The target is a carrier domain-containing protein from Clostridia. The site of interest is mostly helical, with some loop residues alongside, and the binder is an antibody Fv made of a heavy and a light variable domain.

Target sequence: MGYQDDYVMRTISDLVRAIARLVLGKSDIDYDLPEDEDKYTDLDRVYKRLKDLVDEGNINDAENLLTDELDTDSLDCLEMALTFYMYLNQLKDEELYTANYSREEIVDGINSVCAEYGISGFEHFVDTTMV

Starting binder: VH: EVQLVQSGAEVKKPGSSVKVSCKASGYTSKWYIFSWVRQAPGQGLEWMGEILGIFGIAYYAQKFQGRVTITADESTSTAYMELSSLRSEDTAVYYCARDDDLDVAFGYWGQGTLVTVSS VL: NFMLTQPHSVSESPGKTVTISCTRSSGSSDSYEVQWYQQRPGSAPTTVIYRTSDRPSGVPDRFSGSIDSSSNSASLTISGLKTEDEADYYCQSSARGPIGLVFGGGTKLTVL

Folding the sequences together gives this model.
């Protein structure tokens, strides 16, 4: 992973933390699946399916499922969506490209989710933080 | 260590405005929030609003909406709070606080600025 | 909107332990982070606890923070109480959504 990639990945993480701070009232997102599948909520089942699609190399299908499953009345769903994009952000550029995806699309995806929730002001976060 | 230094005490007439500055020095992060908190004599702390500096995204307490403007100047690491239509009830010490690295805590506090509103 | 309720005052002797409560009127305490501030007379506040239980650099480990989900409250605990701990203490939390920050009414700690 090159120097530019590390910087962009960290900037995406900072974007998520800014949304968590200003919208969720948290220092960072902390959503994860329960250890026991018997305790899964409907939200957990969606997130599990998203991760499985990503692990299979089907990132665009995962993002389409996320978009279909967004509940704009639920901030827990917003936190899950941000967690999904952070999961993608841990992938290398090569893994993203192999799946017909890109790191720029992570930023676009986060901004699209924000727009669904009526959250504005972050559209140029990455450009503004570049020097 | 970040140090916050605020502008000096002010005496204002009712109906006027005041603008308090808060300059950060020392190590600073570009991911910072300036918050403004006031304390009337003998009273507790009251949050007025905050700004995410680099983006100019500001939130205000409903009580102050329409009277308060919070801005930040990235080049000087300085935040400003302007409160308009002053009345005697606005007499207070005004504190700035700063949170670096997007934590939800006020990691650094300014020394406070006394604003006295009297006719 | 929610409120944070603190006792008006607490007192204890040097060397002992004191706990200051901070009870939230609505919403789950598990969903919110709580900060604690110390304000000595005539001084600006300083942060003694953030993110419910974390201490900033320079704050002694005799200061600790916790949450009791069953009572929907946070607590600041100061062990080995010293006379310099005499101050006003404020809890603070955020609401989810763009509502902002809420302070408790403050607690005056007297060290006898």
């Amino acid at each position: 992973m090159g120097y530019q990639d590390d910087y962009v990945m960290r900037t995406i993480s900072d974007l998520v933390r800014a949304i968590a701070r200003l919208v969720l009232g948290k220092s960072d997102i902390d959503y994860d699946l329960p250890e026991d599948e018997d305790k899964y909520t409907d939200l957990d089942r969606v997130y599990k399916r998203l991760k499985d699609l990503v692990d299979e190399g089907n990132i665009n299908d995962a993002e389409n499922l996320l978009t279909d499953e967004l509940d704009t009345d639920s901030l827990d769903c917003l936190e899950m969506a941000l967690t999904f994009y952070m999961y993608l952000n841990q992938l290398k550029d090569e893994e993203l490209y192999t799946a017909n995806y890109s790191r720029e699309e992570i930023v676009d995806g986060i901004n699209s989710v924000c727009a669904e929730y009526g959250i504005s002001g972050f559209e140029h976060f990455v450009d503004t933080t570049m020097v | 260590e970040v140090q916050l230094v605020q502008s000096g005490a002010e005496v204002k007439k009712p109906g006027s405005s005041v603008k308090v500055s808060c300059k950060a020095s020392g190590y600073t992060s570009k991911w910072y929030i300036f918050s403004w908190v006031r304390q009337a004599p003998g009273q507790g702390l009251e949050w007025m609003g905050e700004i995410l500096g680099i983006f100019g995204i500001a939130y205000y307490a409903q009580k102050f909406q329409g009277r308060v403007t919070i801005t930040a100047d990235e080049s000087t690491s300085t935040a400003y709070m302007e409160l308009s239509s002053l009345r005697s009830e606005d007499t207070a010490v005004y504190y700035c606080a700063r949170d670096d690295d997007l934590d939800v805590a006020f990691g650094y506090w300014g020394q406070g600025t006394l604003v006295t509103v009297s006719s | 909107n929610f409120m944070l309720t603190q006792p008006h005052s607490v007192s204890e002797s040097p060397g002992k332990t004191v706990t200051i409560s901070c009870t939230r009127s609505s919403g789950s305490s598990d969903s919110y982070e709580v900060q604690w501030y110390q304000q000595r007379p005539g001084s600006a506040p300083t942060t003694v606890i953030y993110r419910t239980s974390d201490r900033p650099s320079g704050v002694p480990d005799r200061f600790s923070g916790s949450i009791d989900s069953s009572s929907n409250s946070a607590s600041l605990t100061i062990s080995g109480l010293k006379t310099e701990d005499e101050a006003d203490y404020y809890c603070q939390s955020s609401a989810r959504g763009p509502i902002g920050l809420v302070f408790g009414g403050g607690t005056k700690l007297t060290v006898l």

The site includes a helical stretch carrying Asp14, Arg17, Ala18, Arg21 and Leu22, the Gly25 to Ser27 loop, and patches around Leu75 and Phe125. Binder residues take the prefix H: (heavy) or L: (light), target residues take none, and numbering is sequential along each chain.

Nothing here is measured: all structures and outcomes are computed predictions. Each mutant is built on, and compared with, the best design so far, called the template.

## Mutant 1: L:Arg51

L:Arg51 rests against Ser27 in the target loop. What happens when the charge is reversed, L:Arg51 to Asp?

Prediction: The mutant ranks about level with the template, which stays. The aspartate finds no lasting partner, L:Glu33 loses its hydrogen bonds to Ser27, and H:Asp103 loses its salt bridge to Arg17. These polar links may count for little.

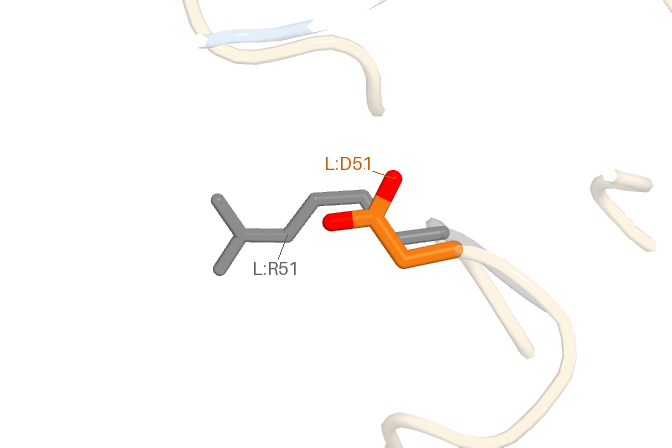
L:Arg51 (gray, overlaid on the new pose) to Asp (orange), with no target residue, otherwise blue, near enough to draw. Dashes in these pictures mark polar contacts in a single prediction; a bond that most other predictions lack is treated as absent in the text.

## Mutant 2: H:Ile57 and H:Asp99

H:Ile57 lies against Gly121 and Phe122, while H:Asp99 only grazes Arg21. How do H:Ile57 to Tyr and H:Asp99 to Trp fare?

Prediction: The pair underperforms in silico and is dropped. The tryptophan leans on Arg21, but the tyrosine keeps only Gly121, and H:Leu102 leaves Arg17. Extra bulk or the loss of an acid near Arg21 could be responsible.

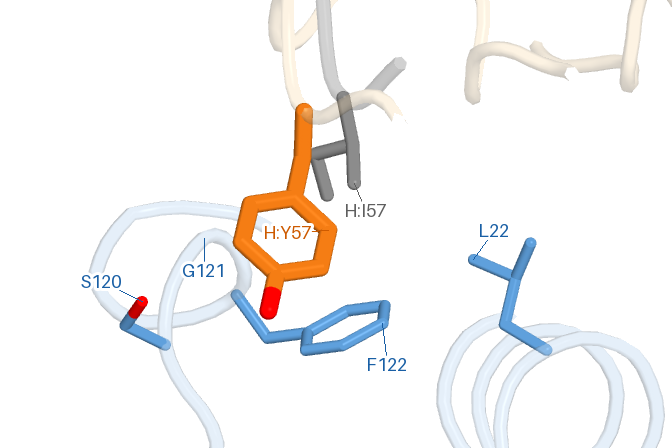
H:Ile57 to Tyr, with Leu22, Ser120, Gly121 and Phe122.

## Mutant 3: H:Lys30 and H:Glu50

H:Lys30 hydrogen-bonds to Tyr7, and H:Glu50 forms a salt bridge with Arg21. What comes of H:Lys30 to Thr with H:Glu50 to Trp?

Prediction: The ranking is about the same, and the template stands. Both polar links disappear, while the tryptophan settles against Leu22. New nonpolar contact may offset the loss, or the links may have contributed little.

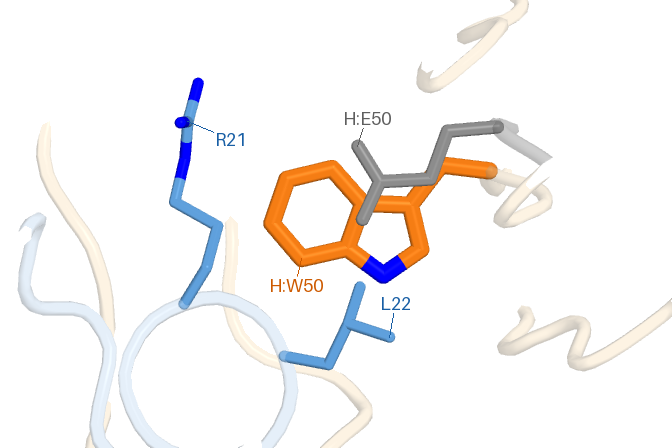
H:Glu50 to Trp, with Arg21 and Leu22.

## Mutant 4: L:Glu33 and L:Gly97

L:Glu33 lies along Lys26 and Ser27, hydrogen-bonding to the latter, and L:Gly97 shares a backbone hydrogen bond with Val23. What about L:Glu33 to Trp and L:Gly97 to Leu?

Prediction: This mutant ranks far worse and is discarded. Its modelled pose is too uncertain for reading contacts. Plausibly, one or both positions lack room for a large side chain.

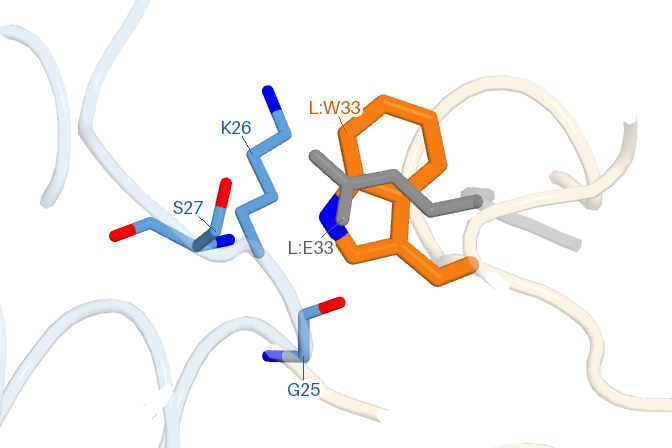
L:Glu33 to Trp, with Gly25, Lys26 and Ser27.

## Mutant 5: H:Leu52 and H:Val104

H:Leu52 touches Leu22, and H:Val104 sits against Arg21, Lys26 and Ser27. What is the effect of H:Leu52 to Val plus H:Val104 to Phe?

Prediction: The pair outperforms in silico and becomes the template. The valine still reaches Leu22, and the phenylalanine adds Gly25 to its position's contacts, though H:Asp103 loses its salt bridge to Arg17. The ring probably covers the target loop more fully, but this mutant alone cannot separate the two changes.

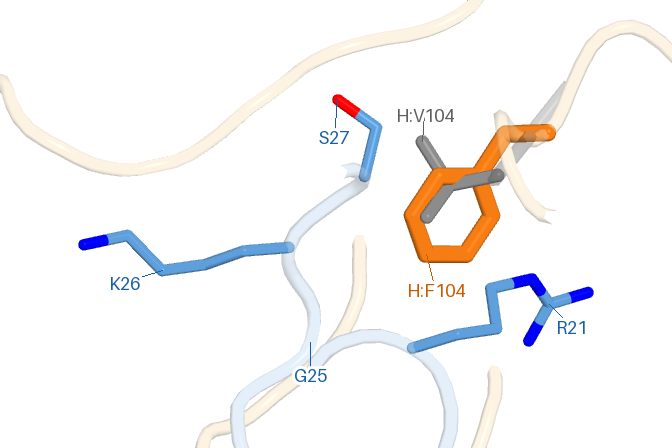
H:Val104 to Phe, with Arg21, Gly25, Lys26 and Ser27.

## Mutant 6: H:Lys30 and H:Asp103

H:Lys30 now hydrogen-bonds to Tyr7 and the Thr129 backbone, while H:Asp103 just brushes Arg17 and Ser27. Where do H:Lys30 to Arg and H:Asp103 to Gly lead?

Prediction: They come out far behind, and neither is kept. The arginine contacts Tyr7 and hydrogen-bonds to Thr11, and the glycine backbone bonds to Arg21. Elsewhere, contacts with Ser27, Thr128 and Thr129 are lost, and L:Arg96 nears the similarly charged Lys26. Glycine may loosen the third heavy-chain loop, although either change could be at fault.

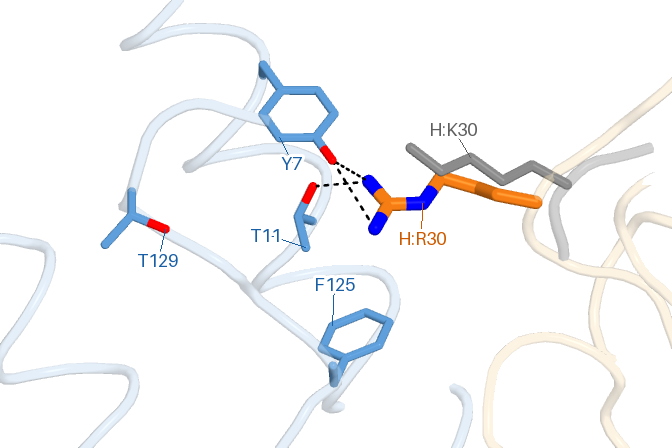
H:Lys30 to Arg, with Tyr7, Thr11, Phe125 and Thr129.

## Mutant 7: H:Ile33 and L:Arg96

H:Ile33 touches Arg21. L:Arg96 lies against Leu75, hydrogen-bonds to its backbone and forms a salt bridge with Asp76. How does the design take H:Ile33 to Tyr with L:Arg96 to Asn?

Prediction: The changes are predicted to weaken binding greatly, so the template stays. The tyrosine keeps Arg21 and adds a hydrogen bond to the Ala18 backbone, but the short, neutral asparagine hardly reaches Leu75. Losing the Asp76 charge pair is a likely cost, though the tyrosine may contribute.

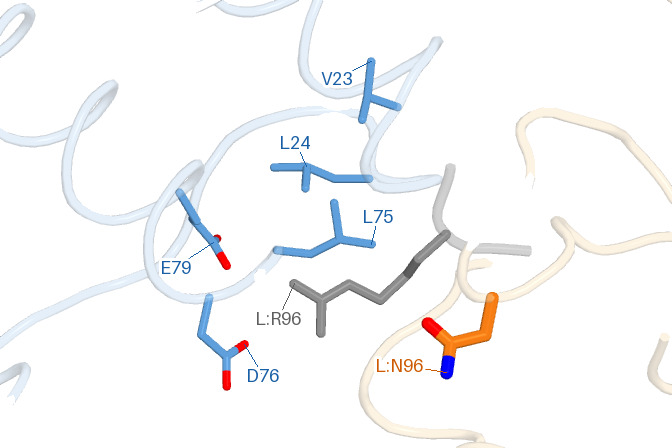
L:Arg96 to Asn, with Val23, Leu24, Leu75, Asp76 and Glu79.

## Mutant 8: H:Trp31

H:Trp31 hydrogen-bonds to Asp14 and nestles against it, Phe125 and Thr129. What does H:Trp31 to Tyr do?

Prediction: It is roughly a tie, and tryptophan stays. Tyrosine makes the same contacts, suggesting that another ring with a hydrogen-bond donor can do this job.

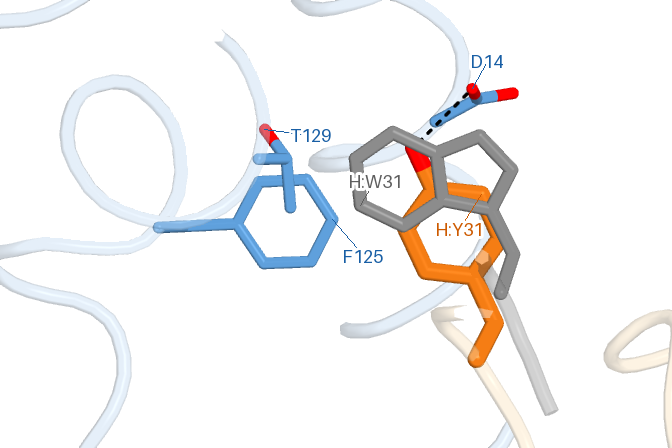
H:Trp31 to Tyr, with Asp14, Phe125 and Thr129.

## Mutant 9: H:Asp103

H:Asp103 has only glancing contact with Arg17 and Ser27. How does H:Asp103 to Ile rank?

Prediction: It ranks worse and is set aside. Isoleucine is just as marginal a contact, while H:Trp31 trades Thr129 for Ala18, so the contacts explain little. Aspartate may support the loop's shape or complement the nearby positive charges, which would also fit the glycine result in mutant 6.

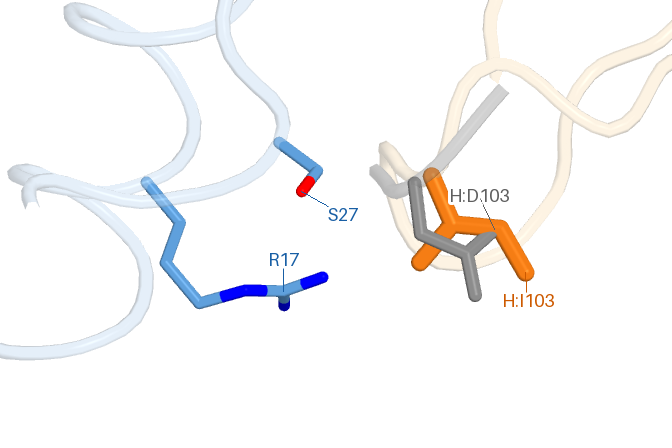
H:Asp103 to Ile, with Arg17 and Ser27.

## Mutant 10: H:Phe55

H:Phe55 presses against Phe125 and Thr128. What follows from H:Phe55 to Leu?

Prediction: Leucine comes out ahead and joins the template. It keeps the Phe125 contact and adds none, so the reason is not evident. A smaller nonpolar side chain may simply fit more comfortably.

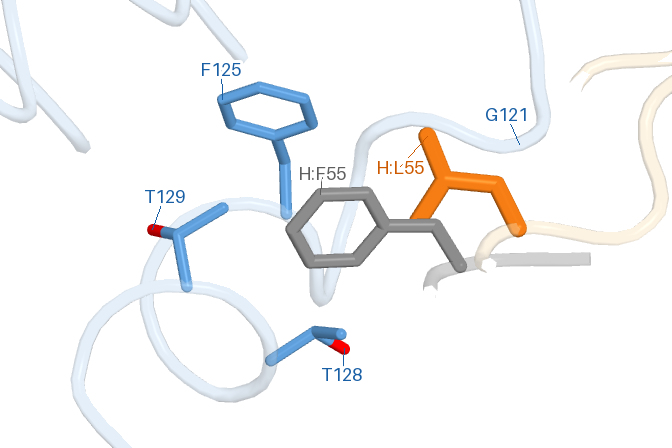
H:Phe55 to Leu, with Gly121, Phe125, Thr128 and Thr129.

## Mutant 11: H:Tyr59 and L:Arg51

H:Tyr59 contacts Leu22, and L:Arg51 contacts Ser27. What do H:Tyr59 to Ile and L:Arg51 to Leu do together?

Prediction: The ranking hardly moves, and neither is carried forward. Both new side chains only skim their partners, and L:Glu33 lies less closely on the target loop. Other contacts may compensate: H:Ile57 meets Leu22, L:Tyr32 meets Lys26, and L:Ser94 hydrogen-bonds to the Gly25 backbone.

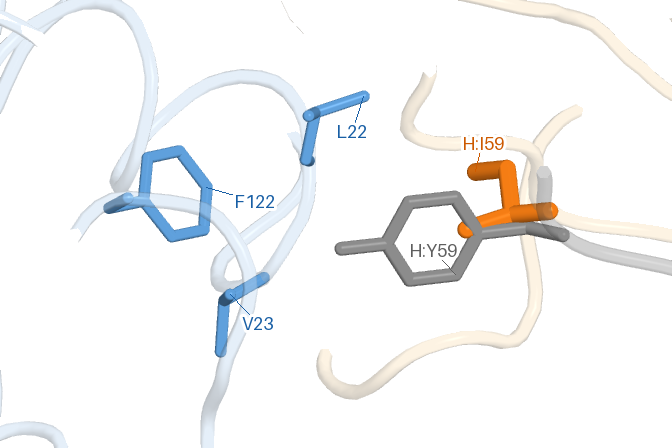
H:Tyr59 to Ile, with Leu22, Val23 and Phe122.

## Mutant 12: H:Val52

H:Val52, introduced in mutant 5, touches Leu22. What happens on changing it back, H:Val52 to Leu?

Prediction: The reversal is predicted to strengthen binding and is kept. Leucine also touches Leu22, and H:Ile57 now joins it there, perhaps enclosing that residue more snugly. This suggests that the gain in mutant 5 comes from H:Phe104.

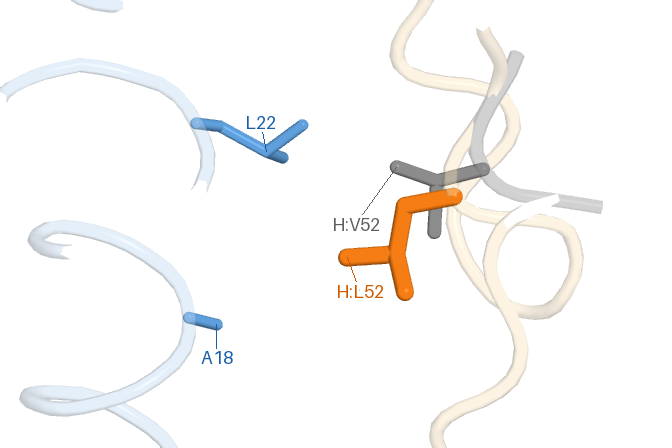
H:Val52 to Leu, with Ala18 and Leu22.

## Mutant 13: H:Leu102

H:Leu102 lies across Arg17, Ala18 and Arg21 on the target helix. How does H:Leu102 to Gln compare?

Prediction: Glutamine underperforms in silico, so leucine remains. The new side chain holds no stable contact, H:Trp31 loses its hydrogen bond to Asp14, and H:Leu55 and H:Ile57 each lose a contact. Alanine and the arginine stems offer a nonpolar surface that probably suits leucine better than an amide.

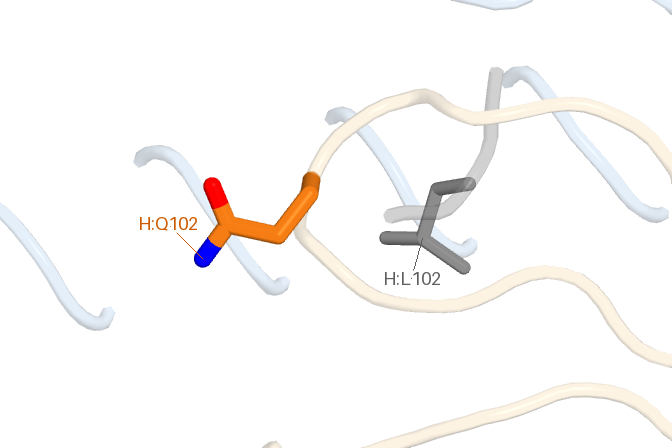
H:Leu102 to Gln, with the old binder overlaid on the new pose and no target residue near enough to draw.

## Mutant 14: H:Trp31

H:Trp31 still hydrogen-bonds to Asp14 and touches Phe125 and Thr129. What about H:Trp31 to His?

Prediction: The two rank about equally, leaving the template unchanged. Like tyrosine, histidine preserves the hydrogen bond and the other contacts, so ring size seems to matter little here.

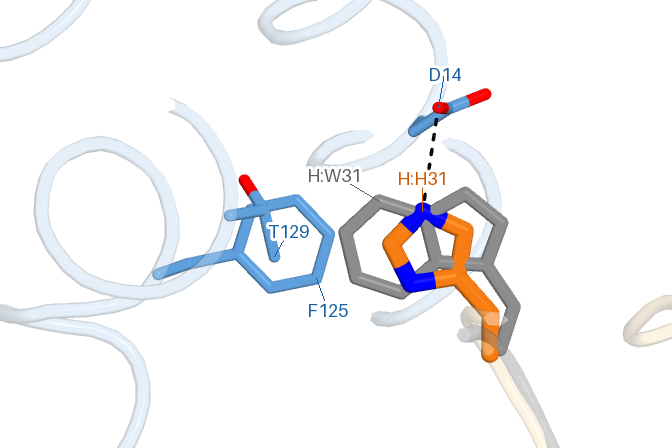
H:Trp31 to His, with Asp14, Phe125 and Thr129.

## Mutant 15: H:Ile54 and L:Gly100

H:Ile54 rests on Thr128, while L:Gly100 has no consistent target contact. What results from H:Ile54 to Gln and L:Gly100 to Gln?

Prediction: The pair ranks better and becomes the template. Neither glutamine steadily touches the target, and H:Leu55 and H:Ile57 shed some contacts. However, L:Ile99 now lies against Leu22 and shares a backbone hydrogen bond with it, and L:Arg96 reaches Leu24. The benefit may be indirect, through a reseated third light-chain loop, and cannot be assigned to either change.

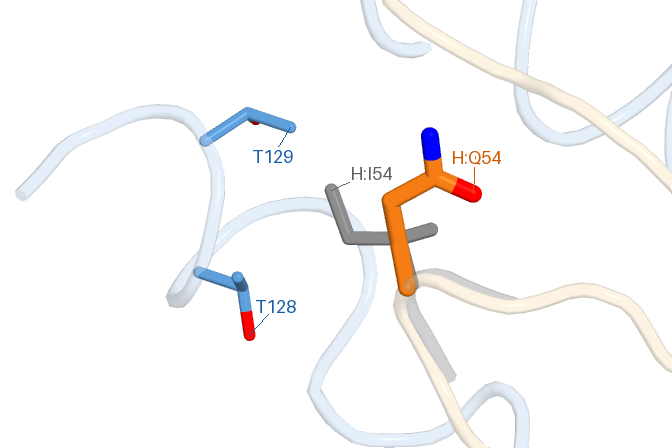
H:Ile54 to Gln, with Thr128 and Thr129.

## What the predictions favor

Mutant 15 is the best design overall and ranks far better than the start in silico. It carries H:Ile54 to Gln, H:Phe55 to Leu, H:Val104 to Phe and L:Gly100 to Gln, and its interface is predicted with confidence.

Final binder: VH: EVQLVQSGAEVKKPGSSVKVSCKASGYTSKWYIFSWVRQAPGQGLEWMGEILGQLGIAYYAQKFQGRVTITADESTSTAYMELSSLRSEDTAVYYCARDDDLDFAFGYWGQGTLVTVSS VL: NFMLTQPHSVSESPGKTVTISCTRSSGSSDSYEVQWYQQRPGSAPTTVIYRTSDRPSGVPDRFSGSIDSSSNSASLTISGLKTEDEADYYCQSSARGPIQLVFGGGTKLTVL

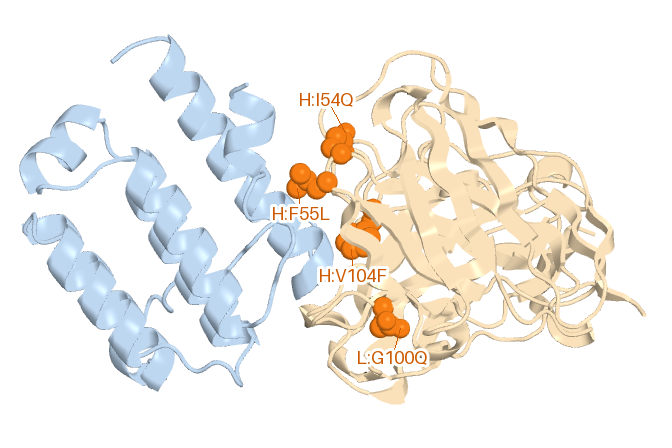
The final complex, with the target pale blue, the binder pale orange and side chains that differ from the start as orange spheres.

The predictions favor nonpolar cover for the target helix and its adjoining loop: leucine at H:102 over Arg17, Ala18 and Arg21, leucine at H:52 against Leu22, and probably phenylalanine at H:104 reaching Gly25 and Lys26. Beside Phe125, H:55 does better with leucine than phenylalanine. H:31 accepts any of the three tested rings that hydrogen-bond to Asp14.

Among the charged residues, the predictions favor keeping aspartate at H:103 and, less certainly, arginine at L:96 opposite Asp76. The backbones of L:Gly97 and L:Ile99 add hydrogen bonds to Val23 and Leu22. L:51 is tolerant, and H:50 and H:59 appear so in paired changes.

The single changes to avoid are polar glutamine at H:102 and isoleucine at H:103. The unfavorable pairs are bulky residues at L:33 and L:97, large aromatics at H:57 and H:99, arginine at H:30 with glycine at H:103, and tyrosine at H:33 with asparagine at L:96.